A tyrosine in a loop of the target, a bacterial PIN domain-containing protein, marked one end of a largely helical site where aliphatic side chains lay among acidic ones. A 67-residue minibinder was mutated against this site, with each round built on the current lead. All structures and binding effects described here were predicted by a model, and experiments might show something different.

Target sequence: MNIVDANIILRYLLSDNDELTQKAALLIENEDIFVPNEVIAEIVYVLQKVYKISNKEICRALRELFDYDNIQVYDKQVIFEALQTYSTIKIDFVDSLLLAYKNVRNHEVYSFDKQLIQLLTR

Starting binder: QRPTEQSRLKLDIRLLIAIGQGSPNARARAEINRIVAELRREGDLTVAILRRFFARVKAALEKYAGQ

This is the structural model for those sequences.
């Protein structure tokens, strides 16, 4: 199992044709890779805060990326639900992920965050 | 199915266009929108065509960086 950090993915998505981008592309296109939730959260943060990409475009790009057979995430149904929520309401990605675990997998989720409590109890 | 250079370039170009269309600089937005219009007129999006458009969008973003 080949785990990648956020910078591997970010170079793949946003850098031009330099040596490091080509190495990232070779890895992502030819190997079975695993992107852990913490890496996904960092990718989302950087795309939103550094590159100022809208939540809707982040959702669209990451859904396309994670839909490839060789790019694995812990729970694709949870990740896609989290991205959908992230794209439609004002919520940070980690909170959308917690909400998705409740809605998709019926986990009990506890929080002191007022907005998240309201979403968990709907 | 695995990503290819073609699918990567399509994904990357779309993200870069989104950055440019969100620019506060009207000249940057106008140049990006002109590139988008030209890209929409392309029939087959071969790797060669996508490489050219990727380079054009990237150059436009760099030209207006910090403006």
């Amino acid at each position: 199992m080949n785990i990648v950090d956020a910078n591997i993915i970010l170079r793949y998505l946003l850098s031009d044709n330099d040596e490091l981008t080509q190495k990232a592309a070779l890895l992502i296109e030819n190997e079975d890779i695993f992107v852990p939730n913490e890496v996904i959260a960092e990718i989302v943060y950087v795309l939103q805060k550094v590159y100022k990409i809208s939540n809707k475009e982040i959702c669209r790009a990451l859904r396309e990326l994670f839909d490839y057979d060789n790019i694995q995430v812990y729970d694709k149904q949870v990740i896609f639900e989290a991205l959908q929520t992230y794209s439609t309401i004002k919520i940070d990605f980690v909170d959308s992920l917690l909400l998705a675990y409740k809605n998709v997998r019926n986990h009990e989720v506890y929080s002191f965050d007022k907005q998240l409590i309201q979403l968990l109890t709907r | 199915q695995r990503p290819t250079e073609q699918s990567r370039l399509k994904l990357d170009i779309r993200l870069l266009i989104a950055i440019g269309q969100g620019s506060p600089n009207a000249r940057a937005r106008a140049e990006i929108n002109r590139i988008v219009a030209e890209l929409r007129r392309e029939g087959d999006l071969t790797v060669a065509i996508l490489r050219r458009f990727f380079a054009r969008v990237k150059a436009a973003l760099e030209k207006y960086a910090g403006q």

In the starting complex, the binder's N-terminal loop ran alongside that tyrosine, target Tyr68, and its neighbour Asp69. Binder helix 1 crossed target Leu13, Ile53 and Ala61, while helix 3 approached the target loop carrying Ser15 and Asp16.

Round 1 tested Arg2→Leu in the binder's N-terminal loop. The arginine had formed a salt bridge with target Asp32, hydrogen-bonded to the backbone of Glu31 and rested against Asn70. The variant came out far behind in the prediction, and the starting design remained the current lead. No reliable bound arrangement emerged. Leucine offers neither a charge nor a side-chain hydrogen-bond donor, so it was probably a poor match for this acidic edge of the site.

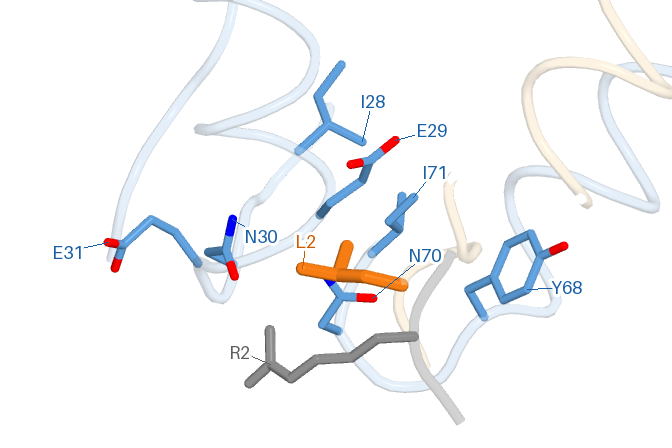
Binder Arg2→Leu, overlaid on the earlier pose near target Glu31, Tyr68 and Asn70, with the old side chain gray, the new one orange and target residues blue. These views use one predicted model apiece and draw its polar contacts as dashes; the text goes by what most predictions agree on, which may be fewer bonds.

Round 2 made Arg8→Lys in binder helix 1, where the arginine lay against target Tyr12 and Ala25 and paired with Glu29. By the model, this variant was far less likely to bind, and it was dropped. Its placement was too uncertain for contacts to be assigned. Because lysine kept the positive charge, the result suggested that arginine's longer reach or its broad, flat guanidinium group mattered here.

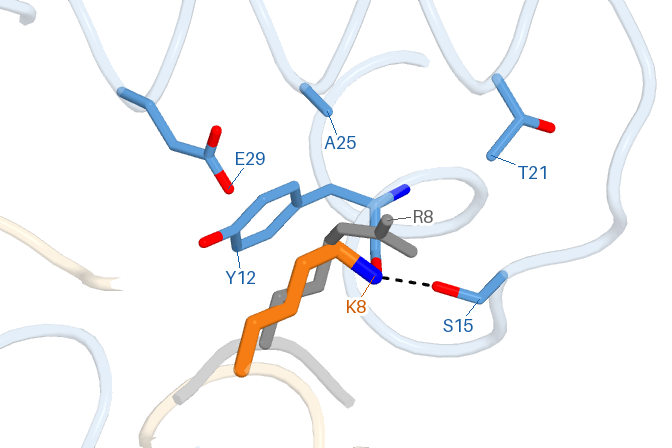
Binder Arg8→Lys beside target Tyr12, Ala25 and Glu29.

Round 3 combined Arg2→Glu with the helix 1 mutations Glu5→Lys, Arg14→Trp and Leu15→Val. Binder Arg2 had paired with target Asp32, Glu5 had grazed target Glu29, and Arg14 had leaned on the like-charged target Arg60. Binder Leu15 had nestled among target Leu13, Leu14, Ile53 and Ala61. The combination was far inferior by the score and was discarded. The model could not settle on a complex. Placing an acid near target Asp32 and shortening a side chain in the hydrophobic patch were both plausible costs, but no mutation could be singled out.

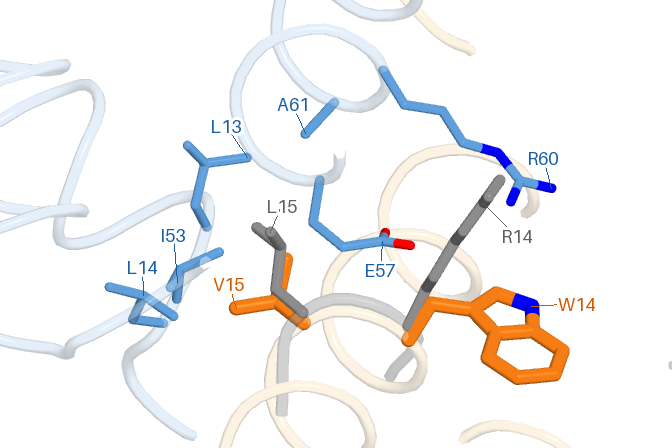
Binder Leu15→Val and Arg14→Trp, overlaid on the earlier pose with target Leu13, Leu14, Ile53, Arg60 and Ala61.

In round 4, Arg14→Ala changed only the binder residue that lay against target Arg60. The variant fell far behind in the prediction and was not kept. It had no dependable pose. Although removing one of two adjacent positive charges should relieve repulsion, alanine also removes most of the side chain, and the lost packing may have outweighed any electrostatic benefit.

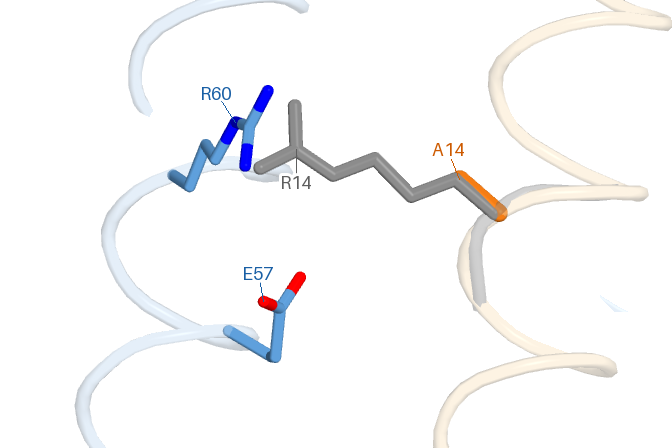
Binder Arg14→Ala, overlaid on the earlier pose next to target Glu57 and Arg60.

Round 5 introduced Gln1→Ala, Arg2→Gln, Leu15→Gly and Ile19→Ala. Binder Gln1 had touched target Tyr68 and used its backbone to hydrogen-bond with Asp69, while binder Arg2 held the salt bridge to target Asp32. On helix 1, Leu15 had covered the hydrophobic patch and Ile19 had met target Tyr51 and Ile53. This design was far less likely to bind, by the model, leaving the current lead unchanged. No trustworthy interface was obtained. The set removed a charge and much nonpolar surface and put a flexible glycine inside a helix, any of which could have contributed.

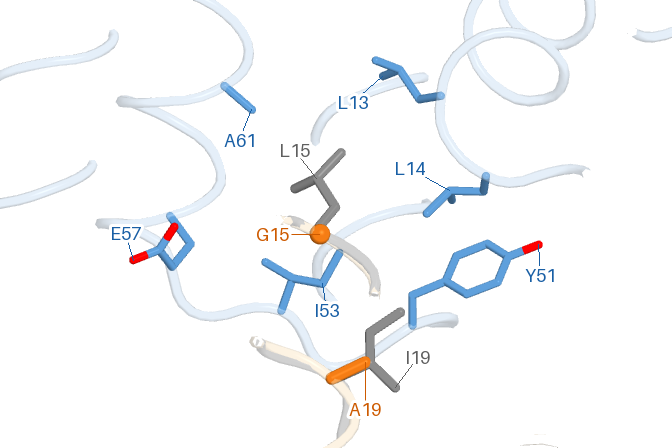
Binder Leu15→Gly and Ile19→Ala, overlaid on the earlier pose against target Leu13, Leu14, Tyr51, Ile53 and Ala61.

Round 6 tested Phe54→Met in binder helix 3, where the aromatic ring had pressed against target Ser15 and Asp16. The variant came out far ahead in the prediction and became the current lead. Methionine only brushed target Ser15. Elsewhere, binder Leu16 reached target Leu14 and binder Lys58 paired with target Asp18, while binder Arg8 lost its salt bridge to target Glu29 and binder Leu11 left target Leu65. A slimmer, flexible side chain may have let the binder settle more comfortably against this polar loop.

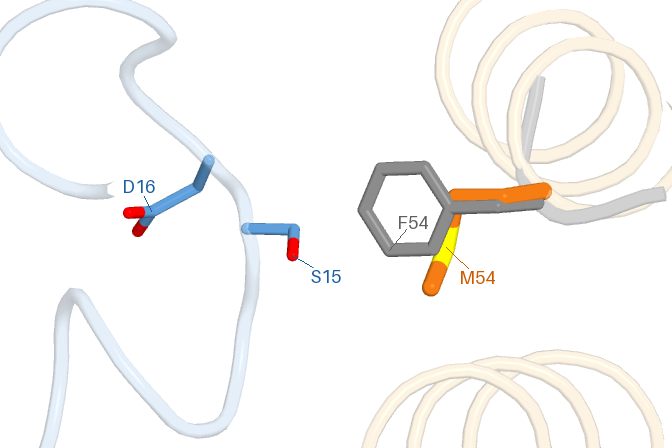
Binder Phe54→Met facing target Ser15 and Asp16.

Round 7 made Asp12→Asn in binder helix 1. In the current lead, the aspartate touched target Leu13 and hydrogen-bonded to Ser15. The mutant was superior by the score, so Asn12 was carried forward with Met54. The asparagine hydrogen-bonded to the backbone of target Tyr12 and Leu13 and lay against Ser15. Binder Arg8 gave up a hydrogen bond to target Ser15 and recovered Ala25 and Glu29, binder Arg14 gained a salt bridge to target Glu64, and binder Leu16 parted from target Leu14. An amide can donate hydrogen bonds to backbone carbonyls whereas a carboxylate cannot, which probably underlay the gain.

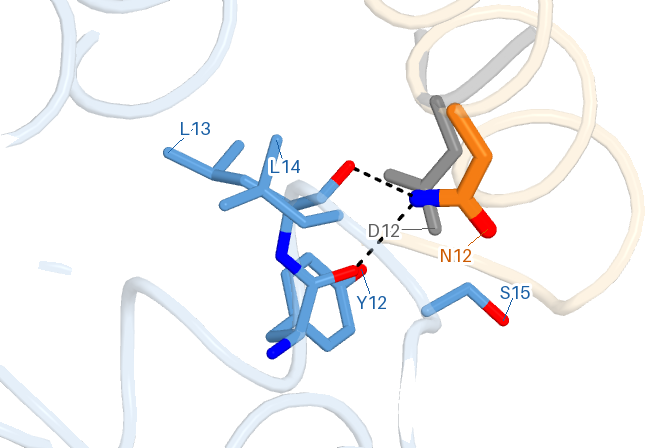
Binder Asp12→Asn alongside target Tyr12, Leu13, Leu14 and Ser15.

Round 8 examined Ile13→Val, at a binder helix 1 position with no persistent target contact. The prediction was essentially level, and isoleucine stayed. Valine likewise made no lasting contact. Binder Leu11 exchanged target Leu13 for Glu64 and binder Lys58 lost its pairing with target Asp18, apparently with little net consequence.

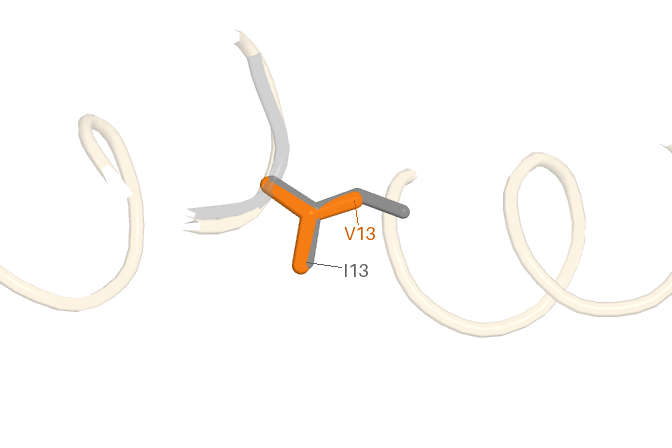
Binder Ile13→Val, with no target residue near enough to draw.

In round 9, Ser23→Gln altered a binder loop residue that had not consistently reached the target. By the model, the variant was about as likely to bind as the current lead, and it was not adopted. Glutamine found no stable partner in this complex either, which would account for the unchanged result.

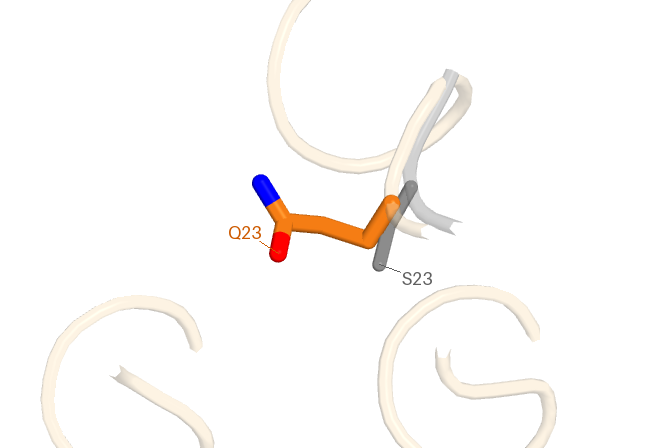
Binder Ser23→Gln, with no target residue within drawing range.

Round 10 tested Arg8→Ile, replacing the binder arginine that spanned target Tyr12, Ala25 and Glu29. The variant was inferior by the score, and arginine was retained. Isoleucine kept only the contact with target Tyr12. Binder Pro3 lost target Glu29, binder Leu11 lost target Ala61, and binder Lys58 traded its salt bridge with target Asp18 for a hydrogen bond to Ser15. Together with the lysine result, this suggested a preference for arginine's combination of length, shape and charge. The salt bridge alone was unlikely to be the explanation, since round 6 had advanced despite losing it.

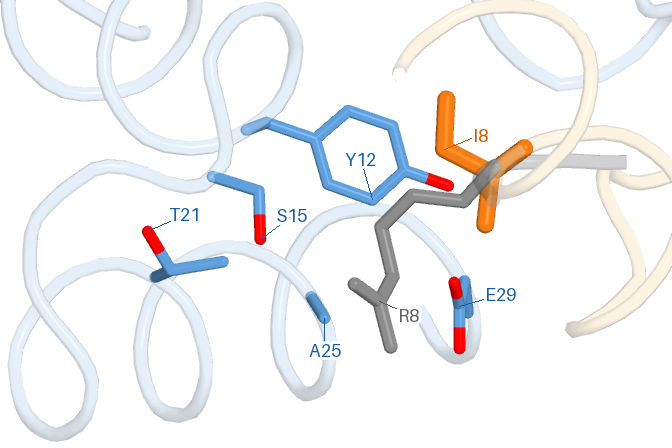
Binder Arg8→Ile near target Tyr12, Ala25 and Glu29.

Round 11 made Met54→Ser, at a binder position that now only skimmed target Leu14 and Ser15. This mutant came out behind in the prediction and was set aside. Serine made glancing contact with target Asp16. Binder Asn12 shifted a hydrogen bond from the backbone of target Tyr12 to that of Leu14 and no longer rested on Ser15. With methionine ahead of both phenylalanine and serine, the position seemed to suit a flexible nonpolar side chain of intermediate bulk, although its faint direct contacts explained little.

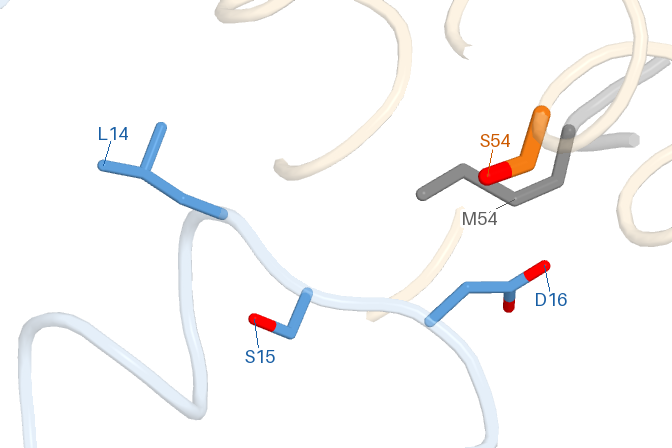
Binder Met54→Ser opposite target Leu14, Ser15 and Asp16.

Round 12 introduced Lys10→Arg in binder helix 1, where the lysine had no regular partner on the target. The two designs were comparable by the score, and the current lead stood. Arginine also stayed clear of the target, so this charge-preserving exchange presumably left the interface undisturbed.

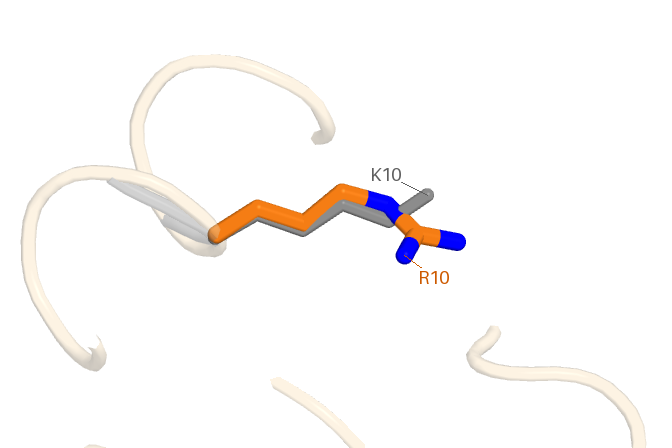
Binder Lys10→Arg, with no target residue close enough to appear.

Round 13 combined Ser23→Gln with Val47→Pro, Leu50→Phe and Arg51→His in binder helix 3. None of the original residues had held a lasting contact with the target. The variant was more likely to bind, by the model, and all four mutations entered the current lead. Binder Gln23 now hydrogen-bonded to the backbone of target Tyr51 and lay along Lys52. Binder Phe50 met target Ser15 and binder His51 met target Asp18, while Pro47 remained outside the interface. In addition, binder Ala18 reached target Ile53 and Glu57, and binder Arg2 bonded to the backbone of target Asn30, although binder Lys58 lost its links to target Ser15 and Asp18. A wider footprint was the likely benefit. No single mutation could take the credit, and Ser23→Gln alone had been neutral.

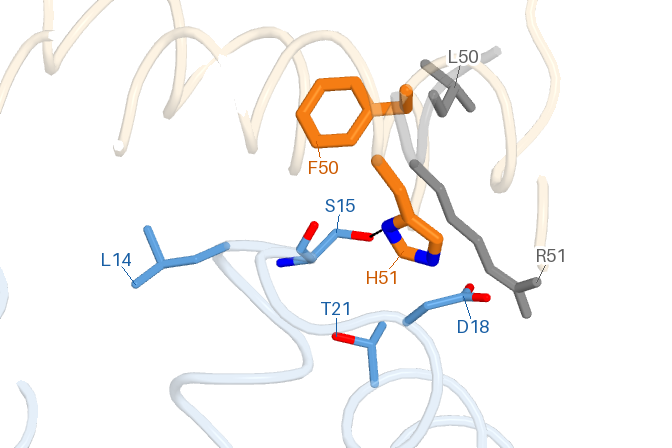
Binder Arg51→His and Leu50→Phe near target Leu14, Ser15, Asp18 and Thr21, with the old binder overlaid on the new pose.

Round 14 brought together Glu5→Asp, Leu11→Tyr, Met54→Lys and Leu61→His. On binder helix 1, Glu5 had grazed target Glu29 and Leu11 had sat against target Leu13 and Ala61. On helix 3, Met54 had contacted target Asp16 and Leu61 had contacted target Tyr51. By the score the result was far inferior, and it was rejected. The binder could not be placed with any certainty. Replacing interface leucines with more polar rings may have spoiled the packing, but the individual effects were not separable.

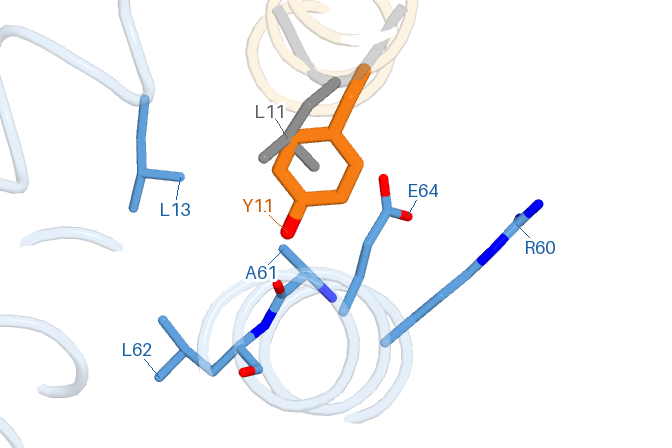
Binder Leu11→Tyr, overlaid on the earlier pose among target Leu13, Arg60, Ala61 and Glu64.

Round 15 tested Gln1→Asn, Leu11→Ala, His51→Phe and Met54→Arg. Binder Gln1 had engaged target Tyr68 and Asp69, and binder Leu11 had engaged target Leu13 and Ala61. Binder His51 and Met54 had touched target Asp18 and Asp16, respectively. The design finished behind in the prediction and was not carried forward. Asn1 preserved the glutamine's contacts, as expected for hydrogen bonds made by the backbone. Ala11 scarcely reached target Leu13, and Phe51 only brushed target Asp18. Arg54 gained a salt bridge to target Asp18 and a hydrogen bond to the Ser15 backbone, but binder Gln23 lost target Tyr51 and Lys52, and binder Lys58 lost its salt bridge to target Asp16. The new polar contacts apparently did not offset the combined losses.

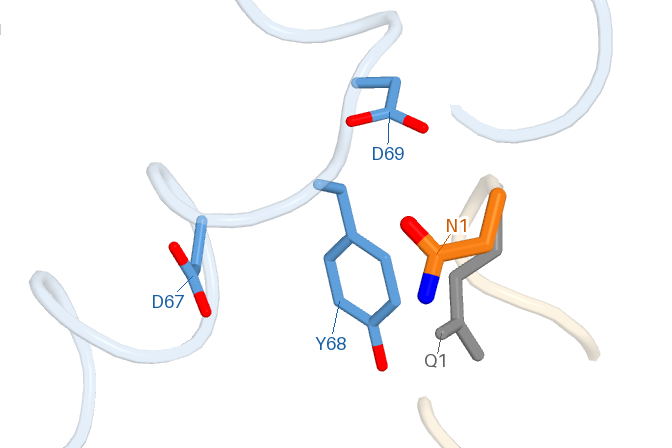
Binder Gln1→Asn beside target Asp67, Tyr68 and Asp69.

Round 16 made Arg14→His, where the binder arginine lay against target Arg60 and paired with Glu64. The variant came out about even in the prediction, so arginine was kept. Histidine still rested on target Arg60, without the salt bridge or the close like charge. Losing an attraction and a repulsion together may have balanced out. Comparison with alanine, albeit in an earlier background, suggested that packing mattered more than charge at this position.

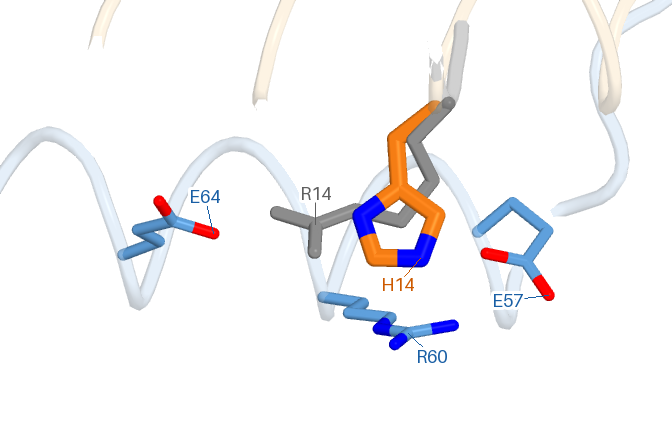
Binder Arg14→His with target Glu57, Arg60 and Glu64.

The best design overall was that of round 13, carrying Asp12→Asn, Ser23→Gln, Val47→Pro, Leu50→Phe, Arg51→His and Phe54→Met. By the model it was far more likely to bind than the starting design, and its interface was predicted with confidence.

Final binder: QRPTEQSRLKLNIRLLIAIGQGQPNARARAEINRIVAELRREGDLTPAIFHRFMARVKAALEKYAGQ

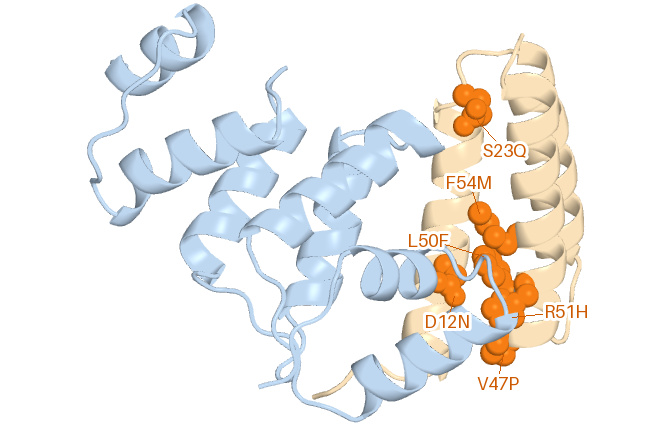
The whole final complex, with the target pale blue, the binder pale orange and side chains that differ from the start shown as orange spheres.

Taken together, the predictions favored a binder with aliphatic side chains over the target's hydrophobic patch and polar groups around it. Binder Leu11, Leu15 and Ile19 covered the surface formed by target Leu13, Tyr51, Ile53 and Ala61. Every design altering them fell behind, though always with other mutations present. Arginine was preferred at binder positions 2 and 8, facing target Asp32 and Glu29, and asparagine at position 12, where it could donate hydrogen bonds to the target backbone. Binder position 14 accepted arginine or histidine against target Arg60, and position 54 did best with methionine. Binder Gln23, Phe50 and His51 extended the rim and were favored as a set with Pro47. The predictions argued against replacing Arg2 with leucine or Arg8 even with lysine, trimming position 14 to alanine, and placing aspartate at position 12 or phenylalanine or serine at position 54. Conservative exchanges away from the interface offered no predicted advantage.